Scientist: The target is an HTH merR-type domain-containing protein from Cyanophyceae, possibly just one domain of it: MVCDDNIIYTQKSLAQRYGITISALQQWYPYAGIVKPKKRGGYFDLDAVQTADFFYVATKIRRLTRYEYLERVIPSGGLDEFMRQTNGLSLYDFLTKYISEDEKQDPIVKSVIRRIERYETHQQSSSNFANYT

The starting nanobody is: EVQLVESGGGLVQAGGSLRLSCAASGFTFSDYAMGWYRQAPGKQRVVVASINTDGRTYYPDSVKGRFTISRDNAKNTVYLQMNSLKPEDTAVYYCAKSSGQINSFTSHWGQGTQVTVSS

Predicted complex (target, then binder):
């Protein structure tokens, strides 16, 4: 299993992560709000990769159009907040309980789940709360 | 290290106003969307305003017309002007940094500032 914090992405390798062309990835930038590298041939930072991962999940797994993402998801405060408001469940519950078994094996889905788990564990670290499953 | 430090919270009477500020450091502020969230006791943290890098703003219906988010990229600061405050606005208010140029996923949170609206 590859740790996302240790992977460095160029535009080419980020496109490969999603199984798409560089041209297709470039069309994501204005809809996903990906922060591009400052230098030509440079690397995306972790935030940019995670932004792209959430856009992928929104469009490929939750099956929102890019216009629904801009018009509904962003104003709601992001994908997790959108899911809570519209479906009554967290993004975490959706991804762990309510998608197909093939979709659960998607490396991007696994990456997003792991990011959510790390974030929630950090927010609760001072109170000895149990980790989420 | 990303740091977000909220200020300006306090006690205010219903119908009053408050202005929250969030001083940001440790990242290129102008590259990221910023937001304000609130959490009332026993409830989940919810968005009350966001502002993209291009200056476009988004508000839920519960605060639209009463709350205004703004940013000053020269001062690395985001603001929340809260007008016509109601007791249901009582919460801890958190500054949030998005992971991208639009509000997609919150990557970092501030410590929060308490806002209490008395009737």
């Amino acid at each position: 299993m590859v740790c996302d914090d240790n992977i460095i992405y160029t535009q080419k390798s980020l496109a490969q992560r999603y199984g798409i062309t560089i041209s297709a990835l470039q069309q994501w930038y204005p809809y996903a709000g990906i922060v591009k590298p400052k230098k030509r041939g440079g690397y995306f930072d972790l935030d940019a990769v995670q932004t792209a991962d959430f856009f992928y999940v929104a469009t490929k797994i939750r099956r929102l159009t890019r216009y629904e993402y801009l018009e509904r998801v962003i104003p709601s405060g992001g994908l997790d907040e959108f899911m809570r408001q519209t479906n009554g469940l967290s993004l975490y519950d959706f991804l762990t309980k309510y998608i197909s078994e093939d979709e659960k094996q998607d490396p991007i889905v696994k990456s997003v789940i792991r990011r959510i788990e790390r974030y929630e564990t950090h927010q609760q670290s001072s109170s000895n709360f149990a980790n989420y499953t | 290290e990303v740091q977000l430090v909220e200020s300006g919270g306090g006690l205010v009477q219903a119908g009053g106003s408050l202005r929250l500020s969030c001083a940001a450091s440790g990242f290129t502020f102008s590259d990221y969307a910023m937001g304000w969230y609130r959490q009332a006791p026993g409830k989940q943290r919810v968005v009350v305003a966001s502002i993209n890098t291009d200056g476009r703003t988004y508000y839920p219906d519960s605060v639209k017309g009463r709350f205004t988010i703004s940013r000053d990229n020269a001062k690395n600061t985001v603001y929340l002007q809260m007008n016509s405050l109601k007791p249901e606005d009582t919460a801890v208010y958190y500054c949030a940094k998005s992971s991208g140029q639009i509000n997609s996923f919150t990557s970092h949170w501030g410590q929060g500032t308490q806002v209490t609206v008395s009737s």

How does it sit on the target?

Colleague: The structures and binding effects are all computed, not measured, and may be mistaken. Numbering runs sequentially along each chain, without an antibody scheme.

In CDR1, D31 forms a salt bridge with target K38 and Y32 hydrogen-bonds to target D45. In CDR3, K97 pairs with target D47, S99 and G100 hydrogen-bond to target T51, and I102 and F105 rest against target I74 and F54, respectively. Y58 in CDR2 and several framework residues add further contacts.

Scientist: What does the first step, N103L+S104Y in CDR3, do?

Colleague: It makes binding far less likely, by the model. Binder N103 lay against target G77, while S104 grazed target T51 and Y69. The variant has no reliable placement. Two bulky groups may crowd the loop, but their effects can't be separated. The starting design stays.

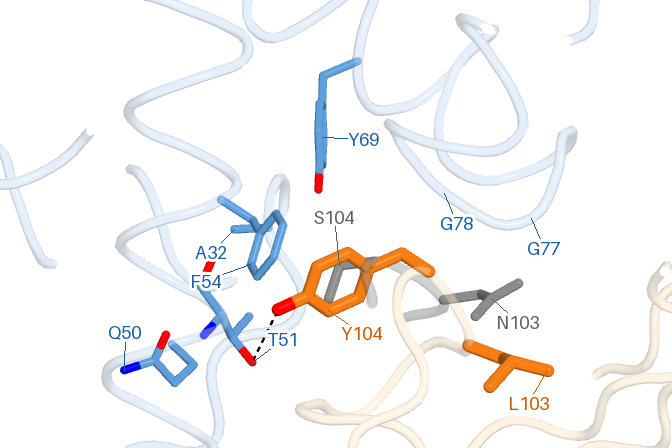
N103L+S104Y near target T51, Y69 and G77, with old side chains gray, new ones orange and target residues blue. In every panel, a dashed line is a polar contact in that particular model; a bond that most other predictions lack is treated as absent in the text.

Scientist: And Q101N, in the same loop?

Colleague: That is predicted to bind more tightly and becomes the best design so far. Both residues touch target G33 and share a backbone hydrogen bond with it, so the contacts don't explain the shorter amide's advantage.

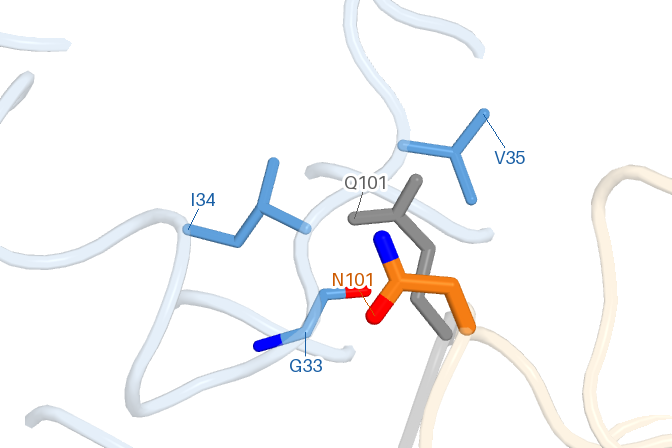
Q101N beside target G33, I34 and V35.

Scientist: What about Y32G+R56H, in CDR1 and CDR2?

Colleague: Predicted binding is much weaker, and the pair is dropped. Binder Y32 covered target V35 and hydrogen-bonded to D45, whereas binder R56 had no consistent partner. No trustworthy pose emerges. Glycine supplies neither ring nor hydroxyl, making Y32G the likelier cause.

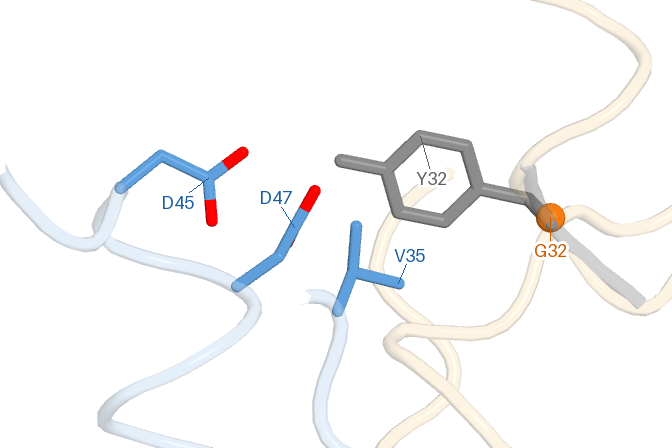
Y32G overlaid on the earlier pose, near target V35, D45 and D47.

Scientist: Back in CDR3, how does N101P+F105N fare?

Colleague: By the model, it is far less likely to bind. Binder N101 bonded to the backbone of target G33, and F105 met target F54; now the nanobody can't be placed with confidence. Proline lacks a backbone NH and asparagine lacks an aromatic face, so either could be responsible.

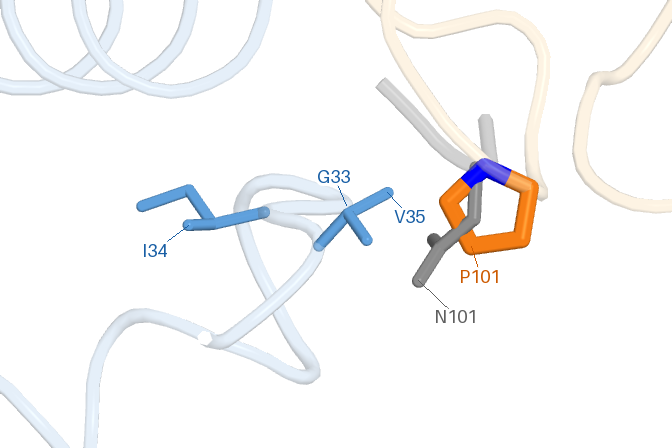
N101P next to target G33, I34 and V35.

Scientist: And G100L+S107D, also in CDR3?

Colleague: Much weaker binding is predicted. Binder G100 lightly touched target V35 and T51, and S107 skimmed target D47 and Y119. With no dependable new pose, I can only infer that leucine lacks room or that aspartate repels target D47.

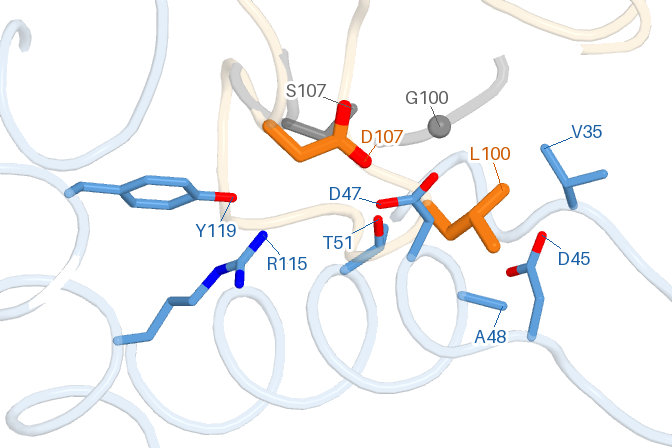
G100L+S107D on the earlier pose, near target V35, D47, T51 and Y119.

Scientist: What does the neighbouring substitution T106V do?

Colleague: It is predicted to bind more weakly, so threonine stays. Either residue only brushes target Y119. Elsewhere, binder Y37 loses its hydrogen bond to target G77 and binder V47 loses its packing there, while binder Y58 gains contact with target S76. Swapping hydroxyl for methyl may therefore act indirectly.

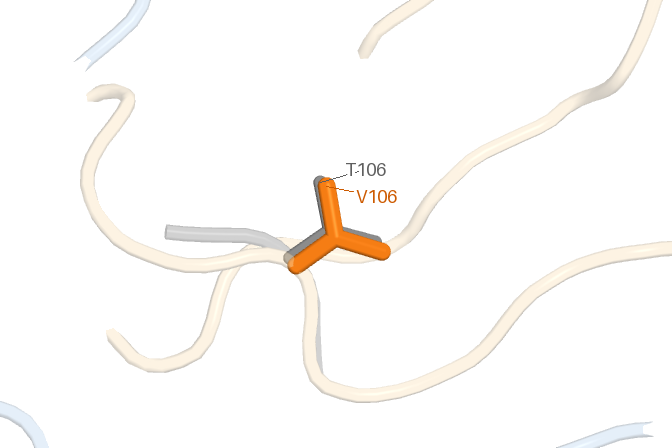
T106V, with no target residue near enough to draw.

Scientist: How about D31F in CDR1?

Colleague: Binding becomes far less likely, by the model. Binder D31 sat against target V35 and formed the salt bridge with K38, and the variant finds no convincing pose. Phenylalanine can't pair with lysine, which suggests the charge matters, though added bulk may also hurt.

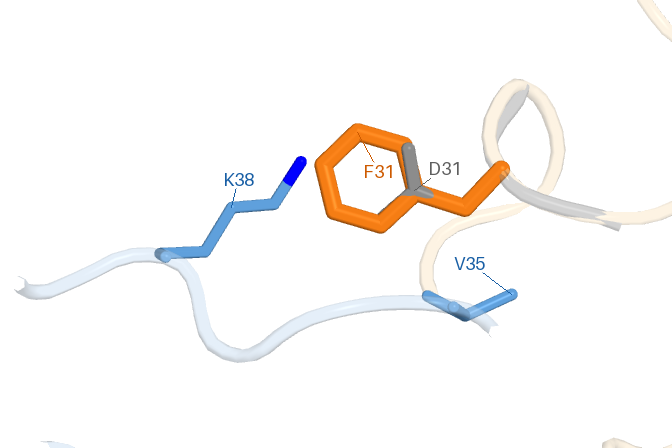
D31F overlaid on the earlier pose, beside target V35 and K38.

Scientist: And D31V+I102S, across CDR1 and CDR3?

Colleague: This pair is predicted to bind much more weakly. Valine also removes the charge facing target K38, while serine shortens a side chain that met target A32, G33 and I74. No reliable pose remains. The previous step makes the lost aspartate a plausible cause, without isolating it here.

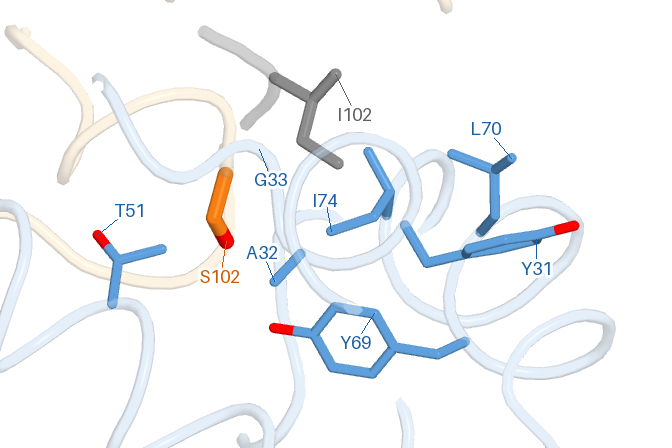
I102S on the earlier pose, near target A32, G33 and I74.

Scientist: What happens with N101G+T106V in CDR3?

Colleague: The model rates it far less likely to bind. Binder N101 held target G33 and T106 grazed target Y119, but the new contacts are uncertain. T106V alone cost less, so glycine seems to add harm, perhaps by loosening the loop.

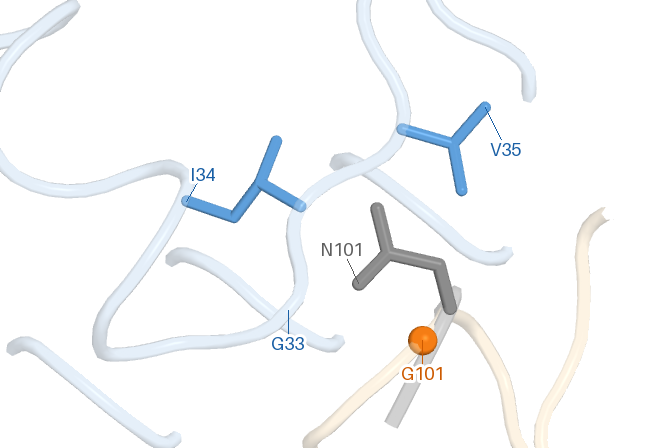
N101G beside target G33, I34 and V35.

Scientist: And Y32T+R56S, in CDR1 and CDR2?

Colleague: Binding is predicted to be far weaker, with no settled pose. Threonine has a hydroxyl but probably can't span target V35 and D45 as tyrosine did. Binder R56 had no stable contact to lose, yet it changes in both Y32 variants, so it can't be cleared.

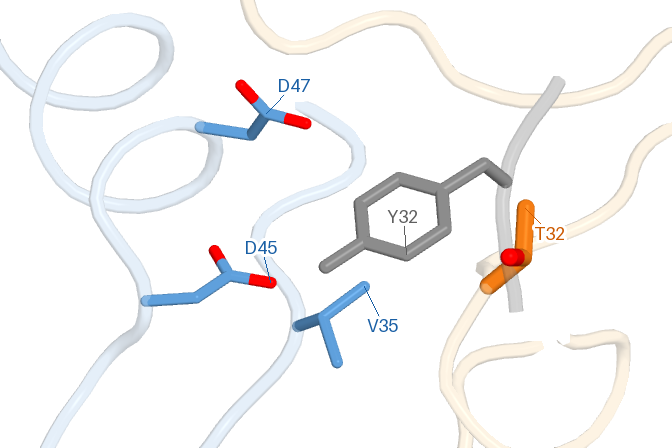
Y32T near target V35, D45 and D47.

Scientist: What about Y58N+S104P, in CDR2 and CDR3?

Colleague: It is much less likely to bind, by the model, so Q101N alone remains the best design so far. The nanobody shifts. Its N58 only skims target P75, where tyrosine packed, and P104 trades serine's light contacts around target T51 for target Y119. Despite some new contacts, binder S99 loses its hydrogen bonds to target T51, and binder Y37 its bond to target G77. Either substitution could drive this.

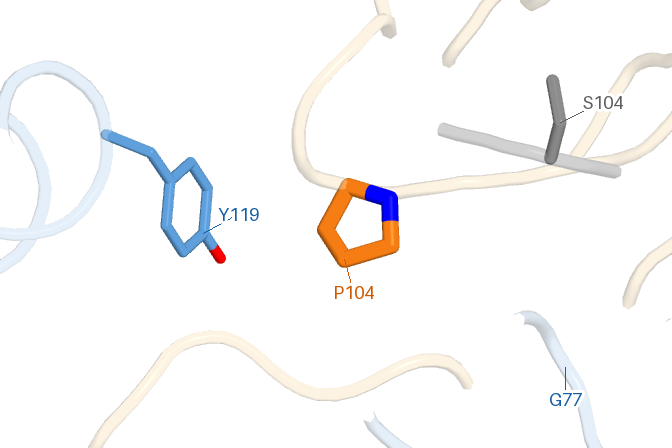
S104P near target G77 and Y119, with the earlier binder overlaid on the variant's pose.

Scientist: How does N103P in CDR3 do?

Colleague: It is predicted to bind much more tightly and is carried forward. Asparagine only brushed target I74, G77 and G78. Proline nestles against target I74 and makes a backbone hydrogen bond with G78, while binder G100 regains its bond to target T51. The compact ring may hold the loop in a suitable shape. Hydrophobicity alone may not suffice, since leucine here fared poorly, albeit alongside S104Y.

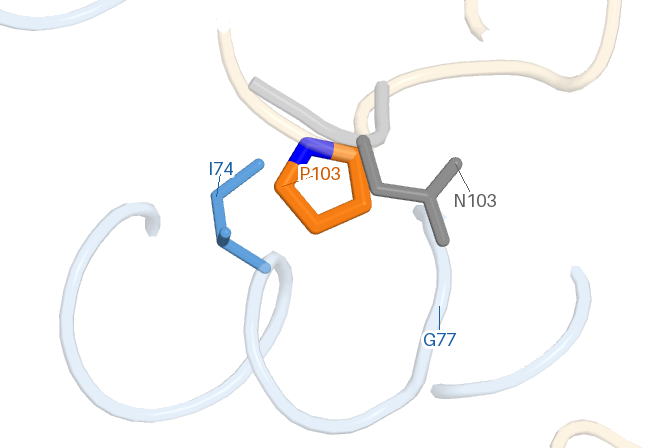
N103P beside target I74 and G77.

Scientist: And N101Q+I102S, just before that proline?

Colleague: The model makes this more likely to bind, and it becomes the best design so far. The restored glutamine keeps the backbone bond to target G33. Serine still meets target I74 but gives up packing against A32 and G33. Binder P103 gains target G77, and binder F105 gains target R115, so the loop may settle better. Neither substitution earns sole credit, but serine is evidently tolerated in this setting.

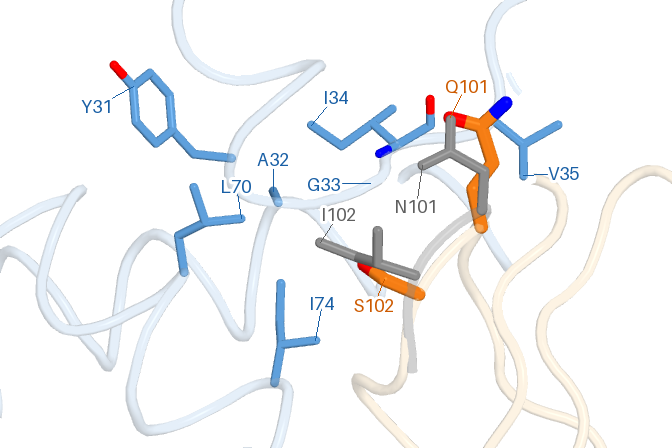
N101Q+I102S near target A32, G33 and I74.

Scientist: What does H108F, at the end of CDR3, do?

Colleague: Predicted binding is far weaker, so histidine stays. It grazed target Y119, whereas phenylalanine has no lasting contact. The pose moves and binder F105 loses target R115. The histidine's faint contact doesn't explain so large an effect.

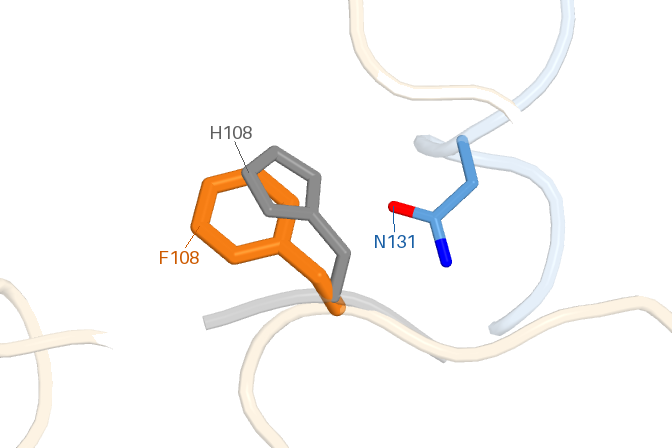
H108F near target N131, with the earlier binder overlaid on the variant's pose.

Scientist: And S102A+S107I, in the same loop?

Colleague: That is far less likely to bind, by the model. Binder A102 loses serine's contact with target I74 and merely brushes G33, while binder I107 presses on target Y119, which serine only skimmed. The nanobody repositions: its S99 leaves target D47, and its F105 exchanges target Q50 and R115 for D80 and I116. The new packing apparently doesn't repay those losses.

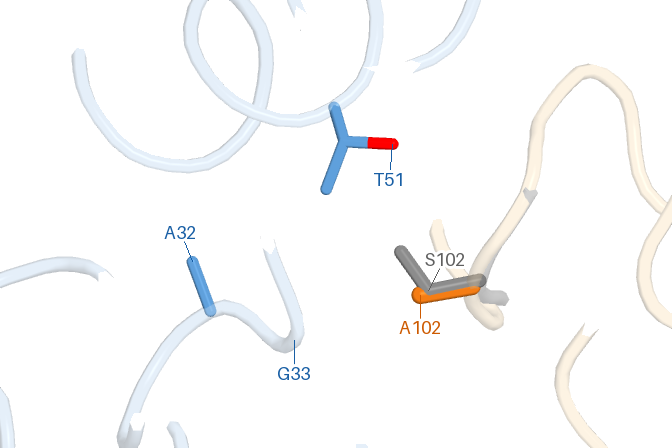
S102A near target A32, G33 and T51, with the earlier binder overlaid on the variant's pose.

Scientist: What about F105G in CDR3?

Colleague: It is predicted to bind much more weakly and isn't kept. The ring lay against target Q50, F54, R115 and Y119, and without it no credible pose appears. Glycine probably leaves that patch uncovered and makes the loop floppier.

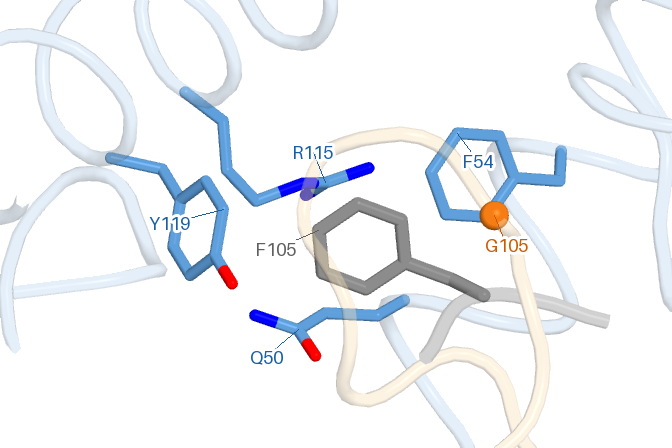
F105G among target Q50, F54, R115 and Y119.

Scientist: Which design is best overall?

Colleague: The one carrying I102S+N103P, with position 101 back to glutamine. It is predicted to bind much more tightly than the start, with a confidently modelled interface: EVQLVESGGGLVQAGGSLRLSCAASGFTFSDYAMGWYRQAPGKQRVVVASINTDGRTYYPDSVKGRFTISRDNAKNTVYLQMNSLKPEDTAVYYCAKSSGQSPSFTSHWGQGTQVTVSS

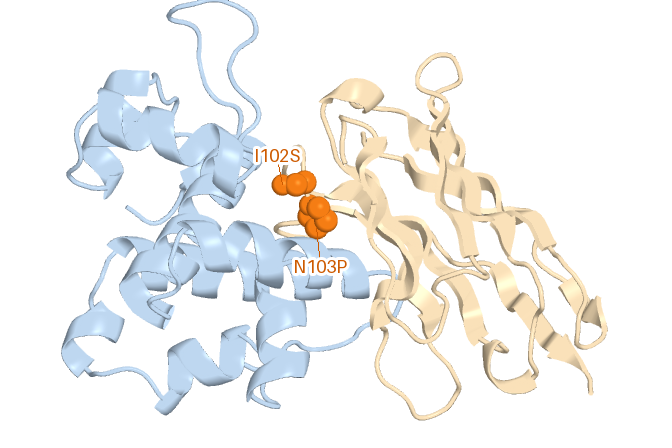
The whole final complex, with the target pale blue, the binder pale orange and side chains that differ from the start as orange spheres.

Scientist: So what does this target want from a binder?

Colleague: The predictions favor an acidic residue at binder 31 for target K38, proline at 103 against target I74 and G77, and an aromatic ring at 105 for the patch around target F54. Single substitutions support each. Tyrosines at binder 32 and 58, facing target D45 and P75, also look useful, though that evidence comes from pairs.

The modelled interface also rests on binder K97 pairing with target D47, binder S99 and S104 bonding to target T51, and the backbone of binder 101 meeting target G33, with glutamine or asparagine both accommodated. Framework Y37 and W109 hydrogen-bond to target E81 and Y119.

Elsewhere in CDR3, the predictions favor keeping G100, the serines at 102, 104 and 107, T106 and H108. They argue against stripping away the contacting rings or the aspartate's charge, and against treating lightly touching positions as free space for bulkier or greasier side chains.